The binder covers a mostly helical surface of a MarR family DNA-binding transcriptional regulator from Rhodanobacter glycinis, where hydrophobic side chains mingle with arginines and serines. It is a 68-residue minibinder that lays two helices against this surface. Every structure and every conclusion about binding here is computed rather than measured.

Target sequence: MNNTRLNEELIDCLFAIRIQIHTELKELARDAGLTDTQTDVLWRLSREAEMTARRLAELLQCDASTATSMIDRLEKRGLVRRIPHPSDRRAKLIQLTPAGCELRDRVIRHTSAHSPFVRLDRPRRLQLHALLRDVVDGTTTEGETSPGSNNHAKGPR

Starting binder: MSEEESELTYSLNQDVLSIYAFLMAFRRRGGGGEMTEEEREQFIRLLSDMAEDLKKLIEVIEKEEEEQ

In silico complex, binder last:
Amino acid sequence: MNNTRLNEELIDCLFAIRIQIHTELKELARDAGLTDTQTDVLWRLSREAEMTARRLAELLQCDASTATSMIDRLEKRGLVRRIPHPSDRRAKLIQLTPAGCELRDRVIRHTSAHSPFVRLDRPRRLQLHALLRDVVDGTTTEGETSPGSNNHAKGPR
Amino acid sequence: MSEEESELTYSLNQDVLSIYAFLMAFRRRGGGGEMTEEEREQFIRLLSDMAEDLKKLIEVIEKEEEEQ
Repeated sequence: MNNTRLNEELIDCLFAIRIQIHTELKELARDAGLTDTQTDVLWRLSREAEMTARRLAELLQCDASTATSMIDRLEKRGLVRRIPHPSDRRAKLIQLTPAGCELRDRVIRHTSAHSPFVRLDRPRRLQLHALLRDVVDGTTTEGETSPGSNNHAKGPR
Repeated sequence: MSEEESELTYSLNQDVLSIYAFLMAFRRRGGGGEMTEEEREQFIRLLSDMAEDLKKLIEVIEKEEEEQ
């Protein structure tokens, strides 16, 4: 198997894993009465301490009115709230409510239980971690001109 | 599966989704060539996030197995 074929198969694997994860997210979002994007918002709010509507619009790559409408819908459902920004009177922070946290936790439990990573045993997890470290450390330690870039375009020579 | 294990497994899923989204955006901009410096730095950050999440998950599972 040449390097071009191997790189194509790696991208295909990422695509297959992404489909499986996304399928589970869609099923739970449907059961909870959330859109995929609303589920993503609940997750992002738990990951970032100072979330504003502007920051959320940046993360979702949408305009400010779209982000505001989404926040409004979540707020009407009691899942998020707006509070004053502690150091910028013109801004509001968006936070999860206890109900929002409970719903986010339910999403996490369901999707993690069906994650493709649950199927890897310990030796395979260690192998994956070592491979990721090799890529990260090799790229950062010696330089930016490494000839074996690991994108799908052409494989290394 | 403990709550800590579930949190880390979910984070690992999101790392895969972020890496995939990055590669699709790179490809969509006509990325048959080299990544820019900014793109390369972002790609390495995403891979590093995945590696860290996986390391933490391994540690959590080992701790839970010792408690049993």

Each trial makes one or more swaps in the binder and is compared with the running best, initially the starting design.

Suppose Met1 to Leu and Asn13 to Ile are introduced into the binder. What happens to its binding?

Prediction: It probably weakens, and the complex can no longer be modelled reliably. In the running best, Met1 rests on the target's Ser112, while Asn13, in the first helix, lies against the target's Ile21 and hydrogen bonds to its Ser115. An isoleucine side chain cannot make that bond, a plausible cost, although either swap could be responsible.

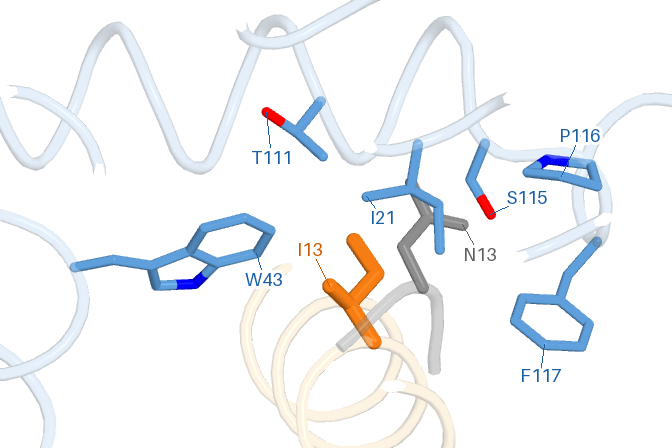
Asn13 to Ile near the target's Ile21 and Ser115, with the old side chain gray, the new one orange and target residues blue. Only one of the repeated predictions is pictured each time, with dashes for its possible hydrogen bonds; only those that persist from model to model count as bonds in the text.

What do Leu17 to Glu and Ile58 to Val do to the interaction with the target?

Prediction: Nothing notable; the interaction should hold. Glu17 gives up leucine's contact with the target's Ile21 but forms a salt bridge with its Arg18. In the second helix, the shorter Val58 keeps the target's Leu126 and loses its Arg125. The new charge pair may offset the lost packing. Neither swap is kept.

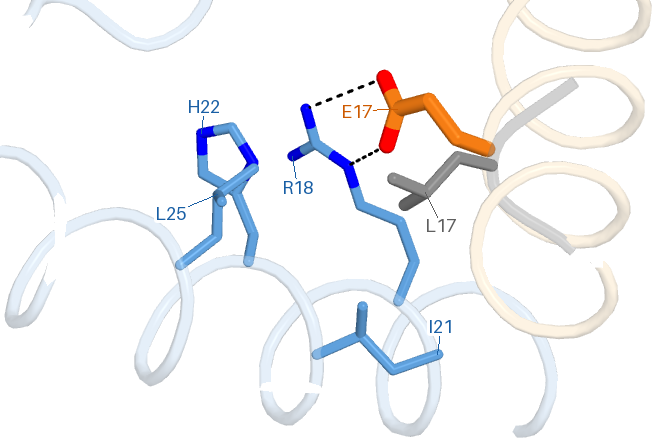
Leu17 to Glu beside the target's Arg18 and Ile21.

Could Ser6 to Asp, Tyr10 to Phe, Tyr20 to Phe and Leu47 to Phe together weaken the interaction?

Prediction: Yes, they likely weaken it, leaving no dependable pose. The original Ser6 hydrogen bonds to the target's Ser112, and Leu47 touches its Val135. Tyr10 lies against the target's Trp43, Ile108 and Thr111, and Tyr20 against its Leu14, Phe15 and Arg18. Adding a charge, removing both tyrosine hydroxyls and enlarging a leucine all at once leaves the cause open.

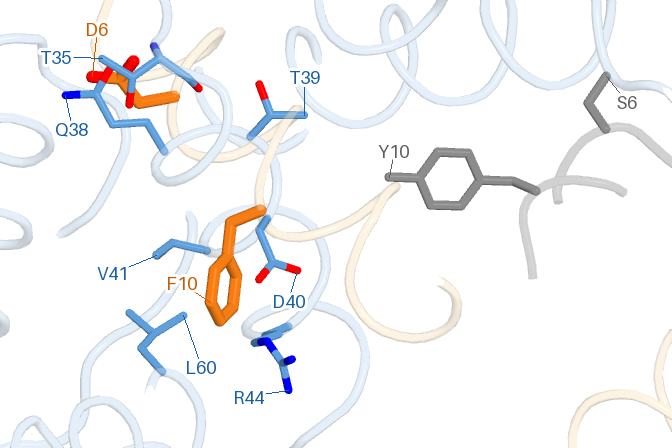
Tyr10 to Phe and Ser6 to Asp, laid onto the earlier design's pose, with the target's Thr39, Asp40 and Arg44.

Does the Asn13 to Phe variant retain, exceed or fall short of the binding of the running best?

Prediction: It falls short, with no trustworthy placement on the target. This swap stands alone, so position 13 itself matters. Like isoleucine, phenylalanine cannot hydrogen bond to the target's Ser115, and its ring may also be too large for the space beside the target's Ile21.

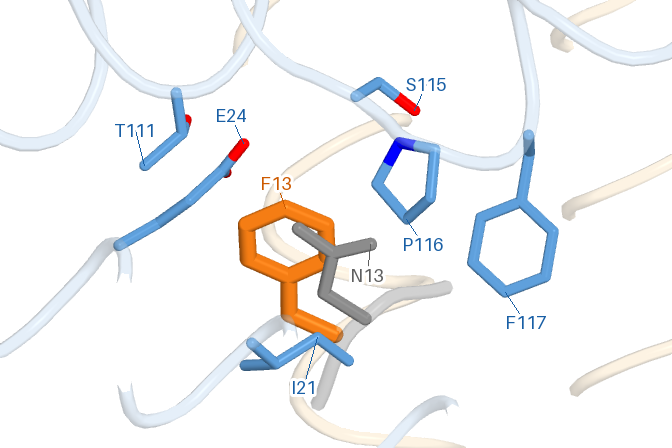
Asn13 to Phe among the target's Ile21, Ser115 and Phe117.

Would you expect Leu47 to Trp and Glu62 to Trp to loosen the binder's hold?

Prediction: Yes, the modelled hold loosens and the pose becomes uncertain. Both positions lie in the second helix, where Leu47 meets the target's Val135 and Glu62 forms a salt bridge with its Arg122. Tryptophan may crowd the first site and cannot supply the charge at the second.

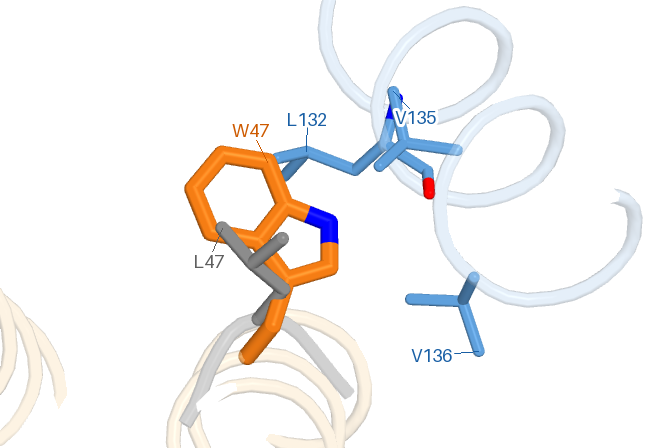
Leu47 to Trp, laid onto the earlier design's pose, near the target's Leu132, Val135 and Val136.

Suppose the binder takes Glu7 to Arg and Leu54 to Ile. How does its binding respond?

Prediction: Probably with little change at all. Position 7 exchanges a salt bridge with the target's Arg104 for packing against its Ile108, which suggests that this bridge is replaceable. Ile54, as hydrophobic as leucine, meets the same target residues: Arg125, Leu128 and His129. The running best stays as it is.

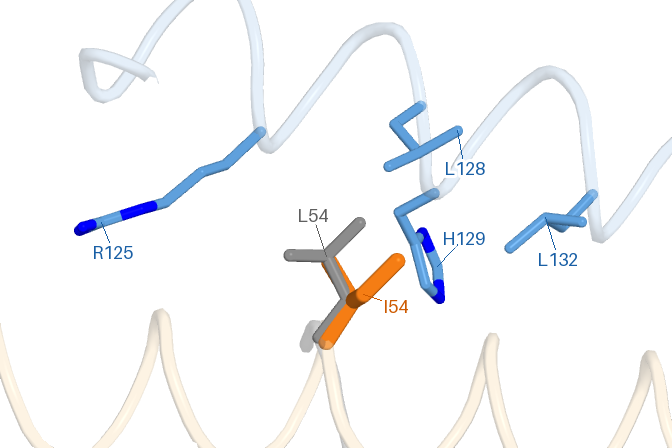
Leu54 to Ile against the target's Arg125, Leu128 and His129.

What do Met1 to Leu, Ser11 to Gly, Phe26 to Tyr and Lys55 to Pro do to the interaction?

Prediction: They loosen it, and no convincing complex emerges. Before the swaps, Met1 touches the target's Ser112, Ser11 its Trp43 and Lys55 its His129, while Phe26 has no lasting partner on the target. Glycine and proline both tend to destabilize helices, so the damage may lie in the binder's own fold.

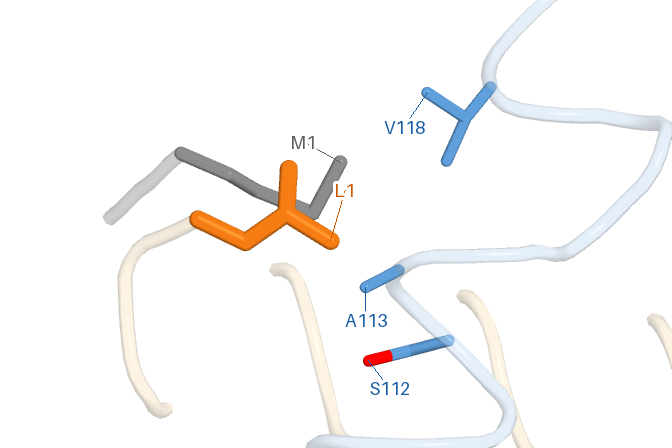
Met1 to Leu near the target's Ser112, Ala113 and Val118.

Could Gln14 to Phe weaken the interaction with the target?

Prediction: Unlikely; it should stay similar. Gln14, in the first helix, only grazes the target's Leu25 and Trp43, whereas the phenylalanine ring settles against its Asp40 and Arg44. Meanwhile, the binder's Ser6 loses its hydrogen bond to the target's Ser112, and Tyr20 slips off the target's Leu14. Gains and losses may cancel, and the swap is left behind.

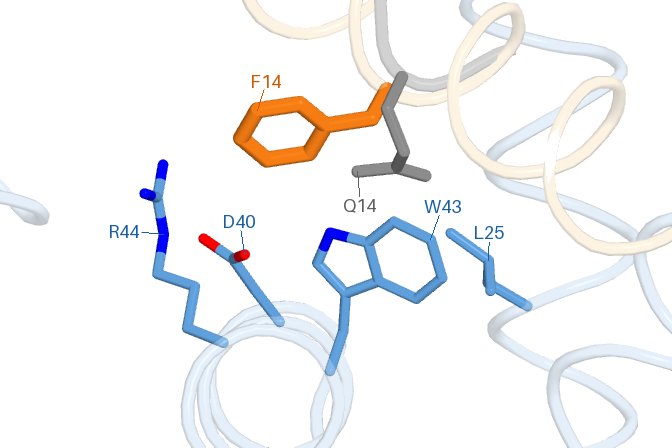
Gln14 to Phe beside the target's Asp40, Trp43 and Arg44.

Does a variant with Tyr10 to Trp and Ile44 to Gln retain, exceed or fall short of the running best's binding?

Prediction: It falls short, and its position on the target is unresolved. Tryptophan may fit poorly where tyrosine nestles among the target's Trp43, Ile108 and Thr111. Glutamine puts a polar amide where Ile44 meets the target's Val136 and Thr139. Either could explain the result.

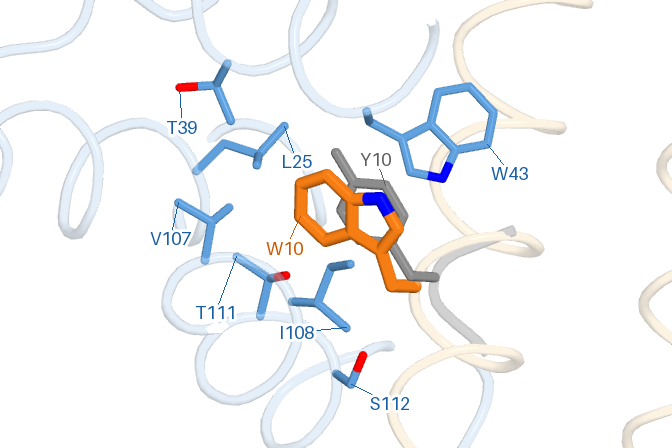
Tyr10 to Trp among the target's Trp43, Ile108 and Thr111.

Would you expect Leu12 to Tyr to loosen the binder's hold?

Prediction: Yes, it loosens, with no credible pose remaining. Leu12, in the first helix, makes a hydrophobic contact with the target's Phe117. As the only swap, tyrosine accounts for the decline, perhaps because its larger ring and polar hydroxyl do not suit a spot that leucine fills.

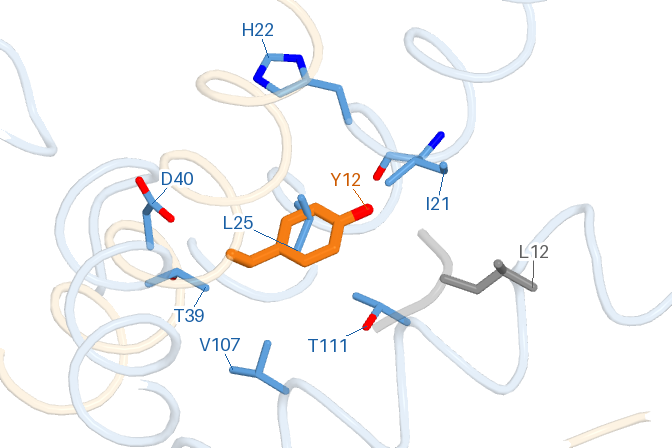
Leu12 to Tyr, laid onto the earlier design's pose, with the target's Ile21, Leu25 and Thr111.

Suppose Met1 to Tyr and Tyr20 to Glu are introduced. What happens to binding?

Prediction: It probably weakens, and the binder cannot be placed with confidence. Glutamate might in principle pair with the target's Arg18, but it also brings a charge to the target's hydrophobic Leu14 and Phe15, where Tyr20 sits. The added ring at position 1, by the target's Ser112, could contribute too.

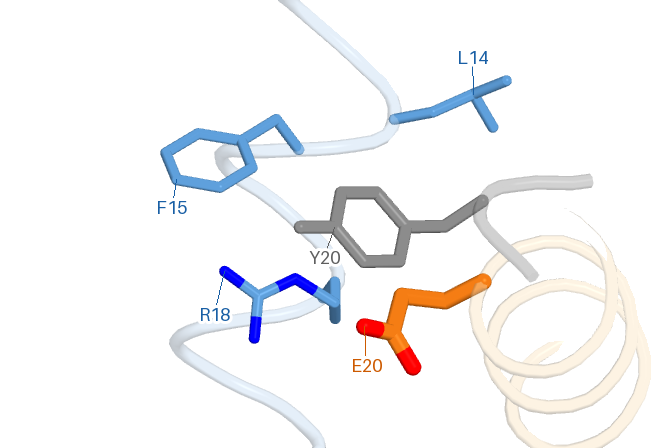
Tyr20 to Glu beside the target's Leu14, Phe15 and Arg18.

What do Asn13 to Phe and Gly32 to Trp do to the interaction?

Prediction: They loosen it, again without a reliable model of the complex. Gly32 lies in the binder's connecting loop and has no steady contact with the target. Phe13 already lowers predicted binding alone, plausibly by forfeiting the bond to the target's Ser115, and tryptophan in the loop does not rescue it.

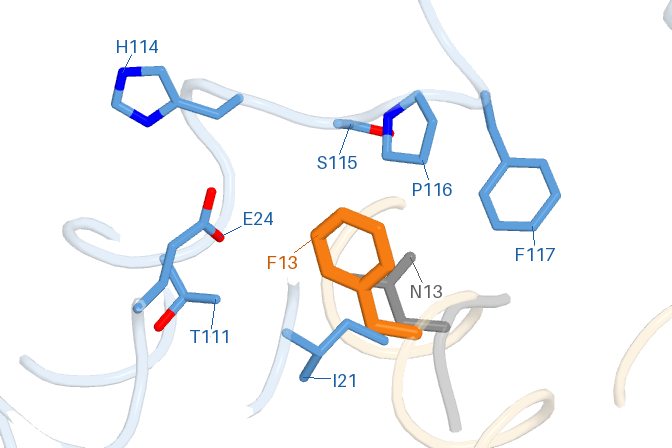
Asn13 to Phe near the target's Ile21, His114 and Ser115.

Could Ser11 to Ala and Glu62 to Asp weaken the interaction?

Prediction: Unlikely; they should strengthen it greatly. Ala11 rests on the target's Trp43 as serine does, and Asp62 preserves the salt bridge with its Arg122. The binder's Leu23 also gains a contact with the target's Ile11. Such modest contact changes do not explain so large a gain. Alanine favors helices and suits an aromatic neighbor, and the shorter acid may hold its charge more firmly in place, but neither swap is tested alone. Both enter the running best.

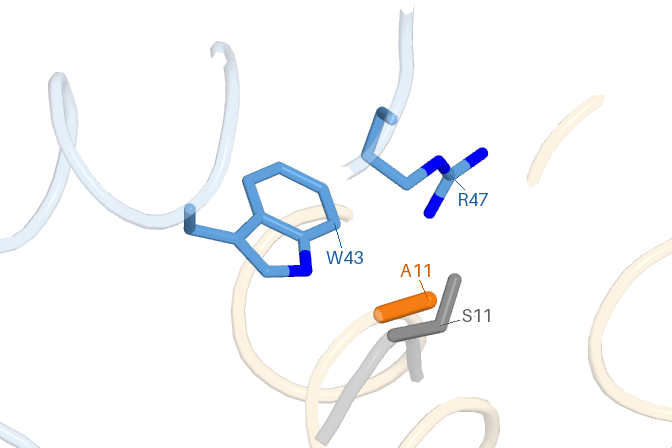
Ser11 to Ala beside the target's Trp43 and Arg47.

Does the Leu23 to Ser variant retain, exceed or fall short of the binding of the running best?

Prediction: It retains it. The small, polar serine loses touch with the target's Ile11, while the binder's Ile44 picks up the target's Thr139. Leucine's contact therefore seems dispensable and is unlikely to explain the previous gain. Leu23 stays.

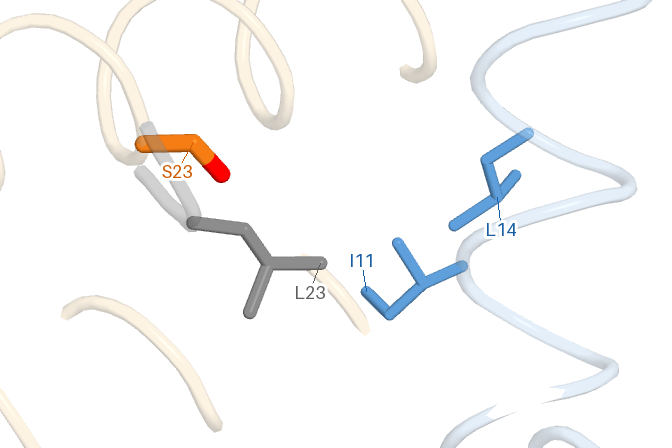
Leu23 to Ser near the target's Ile11 and Leu14.

Would you expect Tyr20 to Thr to loosen the binder's hold?

Prediction: No, the modelled hold tightens. Threonine keeps tyrosine's contacts with the target's Leu14, Phe15 and Arg18 and adds a hydrogen bond to that arginine. New backbone hydrogen bonds link the binder's Leu17 to the target's Arg18 and the binder's Ser6 to the target's Ser112, although Leu54 loses the target's Arg125. A compact, uncharged side chain with both a methyl and a hydroxyl may let the helix seat better on this mixed patch. Thr20 is carried forward.

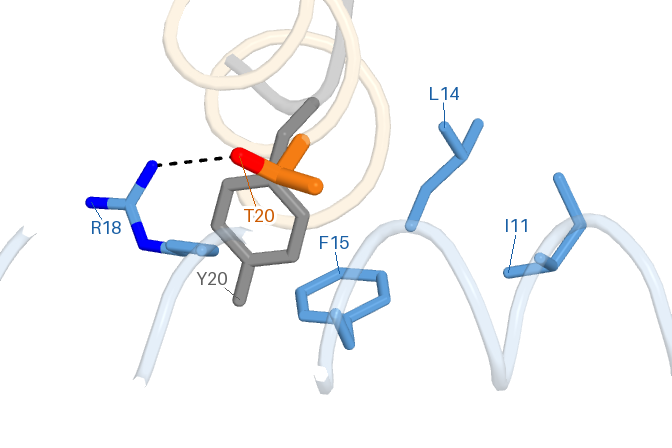
Tyr20 to Thr against the target's Leu14, Phe15 and Arg18.

Suppose Asn13 to Asp and Ile58 to Pro are introduced. What happens to binding?

Prediction: It probably weakens. Asp13 preserves both the contact with the target's Ile21 and the hydrogen bond to its Ser115, but places a charge against a hydrophobic residue. Pro58 keeps the target's Arg125, loses its Leu126 and may distort the second helix. That helix gains hydrogen bonds to the target's His129 and Arg133, evidently not enough to compensate. The two swaps cannot be judged separately.

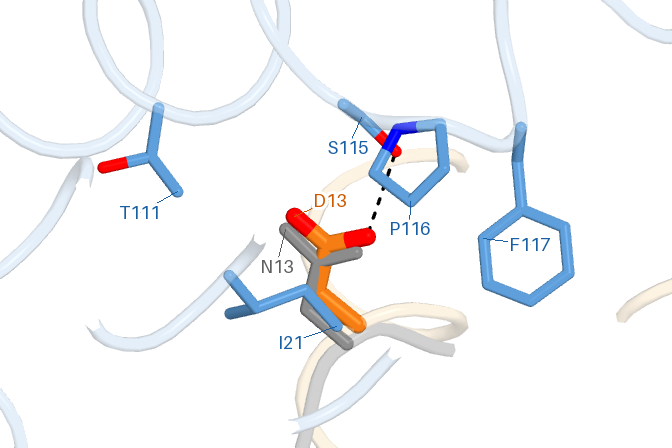
Asn13 to Asp beside the target's Ile21 and Ser115.

What do Ser6 to Ala, Thr9 to Ile, Asp49 to Phe and Lys55 to Leu do to the interaction?

Prediction: They tighten it. Ala6 retains the backbone hydrogen bond to the target's Ser112, which needs no hydroxyl on the binder, and Tyr10 gains another to the same residue. Ile9 keeps threonine's contact with that serine and also reaches the target's Val118. Leu55 lies against the target's His129, which lysine only brushes in the running best. Position 49 makes no steady target contact before or after. Better hydrophobic packing is a reasonable inference, though the credit belongs to the group. All four swaps are kept.

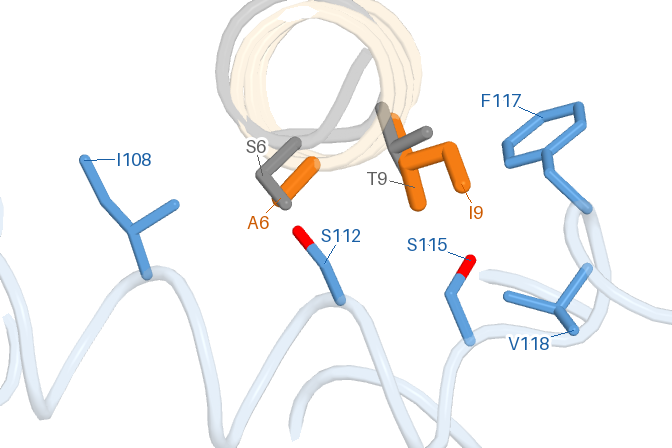
Thr9 to Ile and Ser6 to Ala near the target's Ser112 and Val118.

Could Asp62 to Asn weaken the interaction?

Prediction: Yes, it likely weakens it. Asparagine is nearly the same size as aspartate but uncharged, and the salt bridge with the target's Arg122 dwindles to a glancing contact. This single swap points to the negative charge as what matters here, so Asp62 stays.

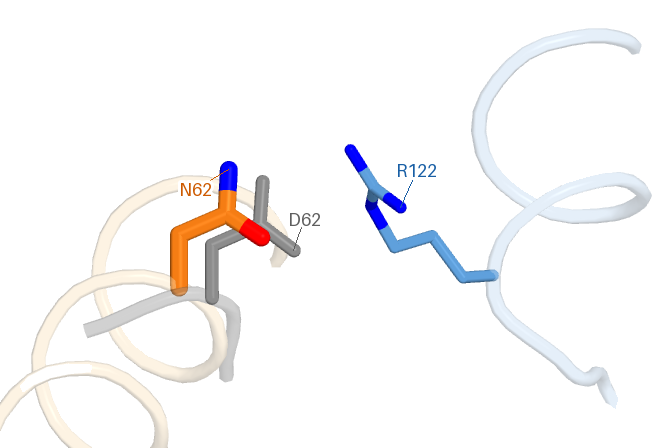
Asp62 to Asn beside the target's Arg122.

The best design overall carries Ser6 to Ala, Thr9 to Ile, Ser11 to Ala, Tyr20 to Thr, Asp49 to Phe, Lys55 to Leu and Glu62 to Asp. It is predicted to bind far better than the start, with a confidently modelled interface.

Final binder: MSEEEAELIYALNQDVLSITAFLMAFRRRGGGGEMTEEEREQFIRLLSFMAEDLLKLIEVIDKEEEEQ

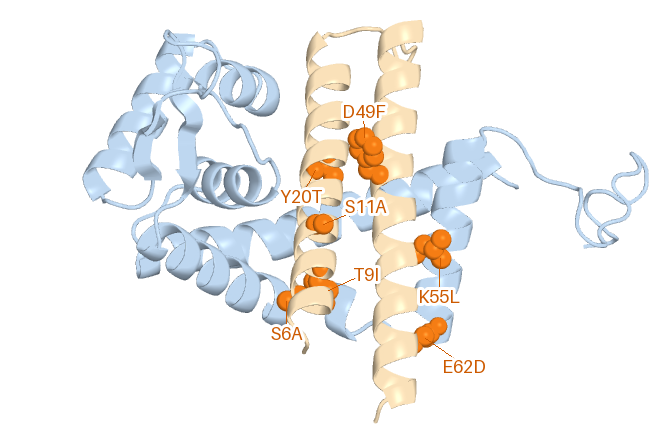
The whole final complex, with the target pale blue, the binder pale orange and side chains that differ from the start as orange spheres.

What does this target want from a binder?

Single swaps give the clearest guidance. The predictions favor leucine at binder position 12 against the target's Phe117, a small neutral hydrogen bonder at 13 for its Ser115, threonine at 20 for its Leu14, Phe15 and Arg18, and an acid at 62 for its Arg122.

With less certainty, they favor alanine at 6, isoleucine at 9, tyrosine at 10 and alanine at 11, around the target's Ser112 and Trp43. They also favor aliphatic side chains at 44, 47, 54, 55 and 58, along the target helix bearing Arg125 through Val136. Binder positions 7, 14, 17 and 23 appear more forgiving.

The predictions argue against aromatic rings at 12 and 13 and against neutralizing 62. Proline or glycine within the helices, larger rings at 10 or 47, and acids at 13 or 20 also look risky, though each appears only alongside other swaps.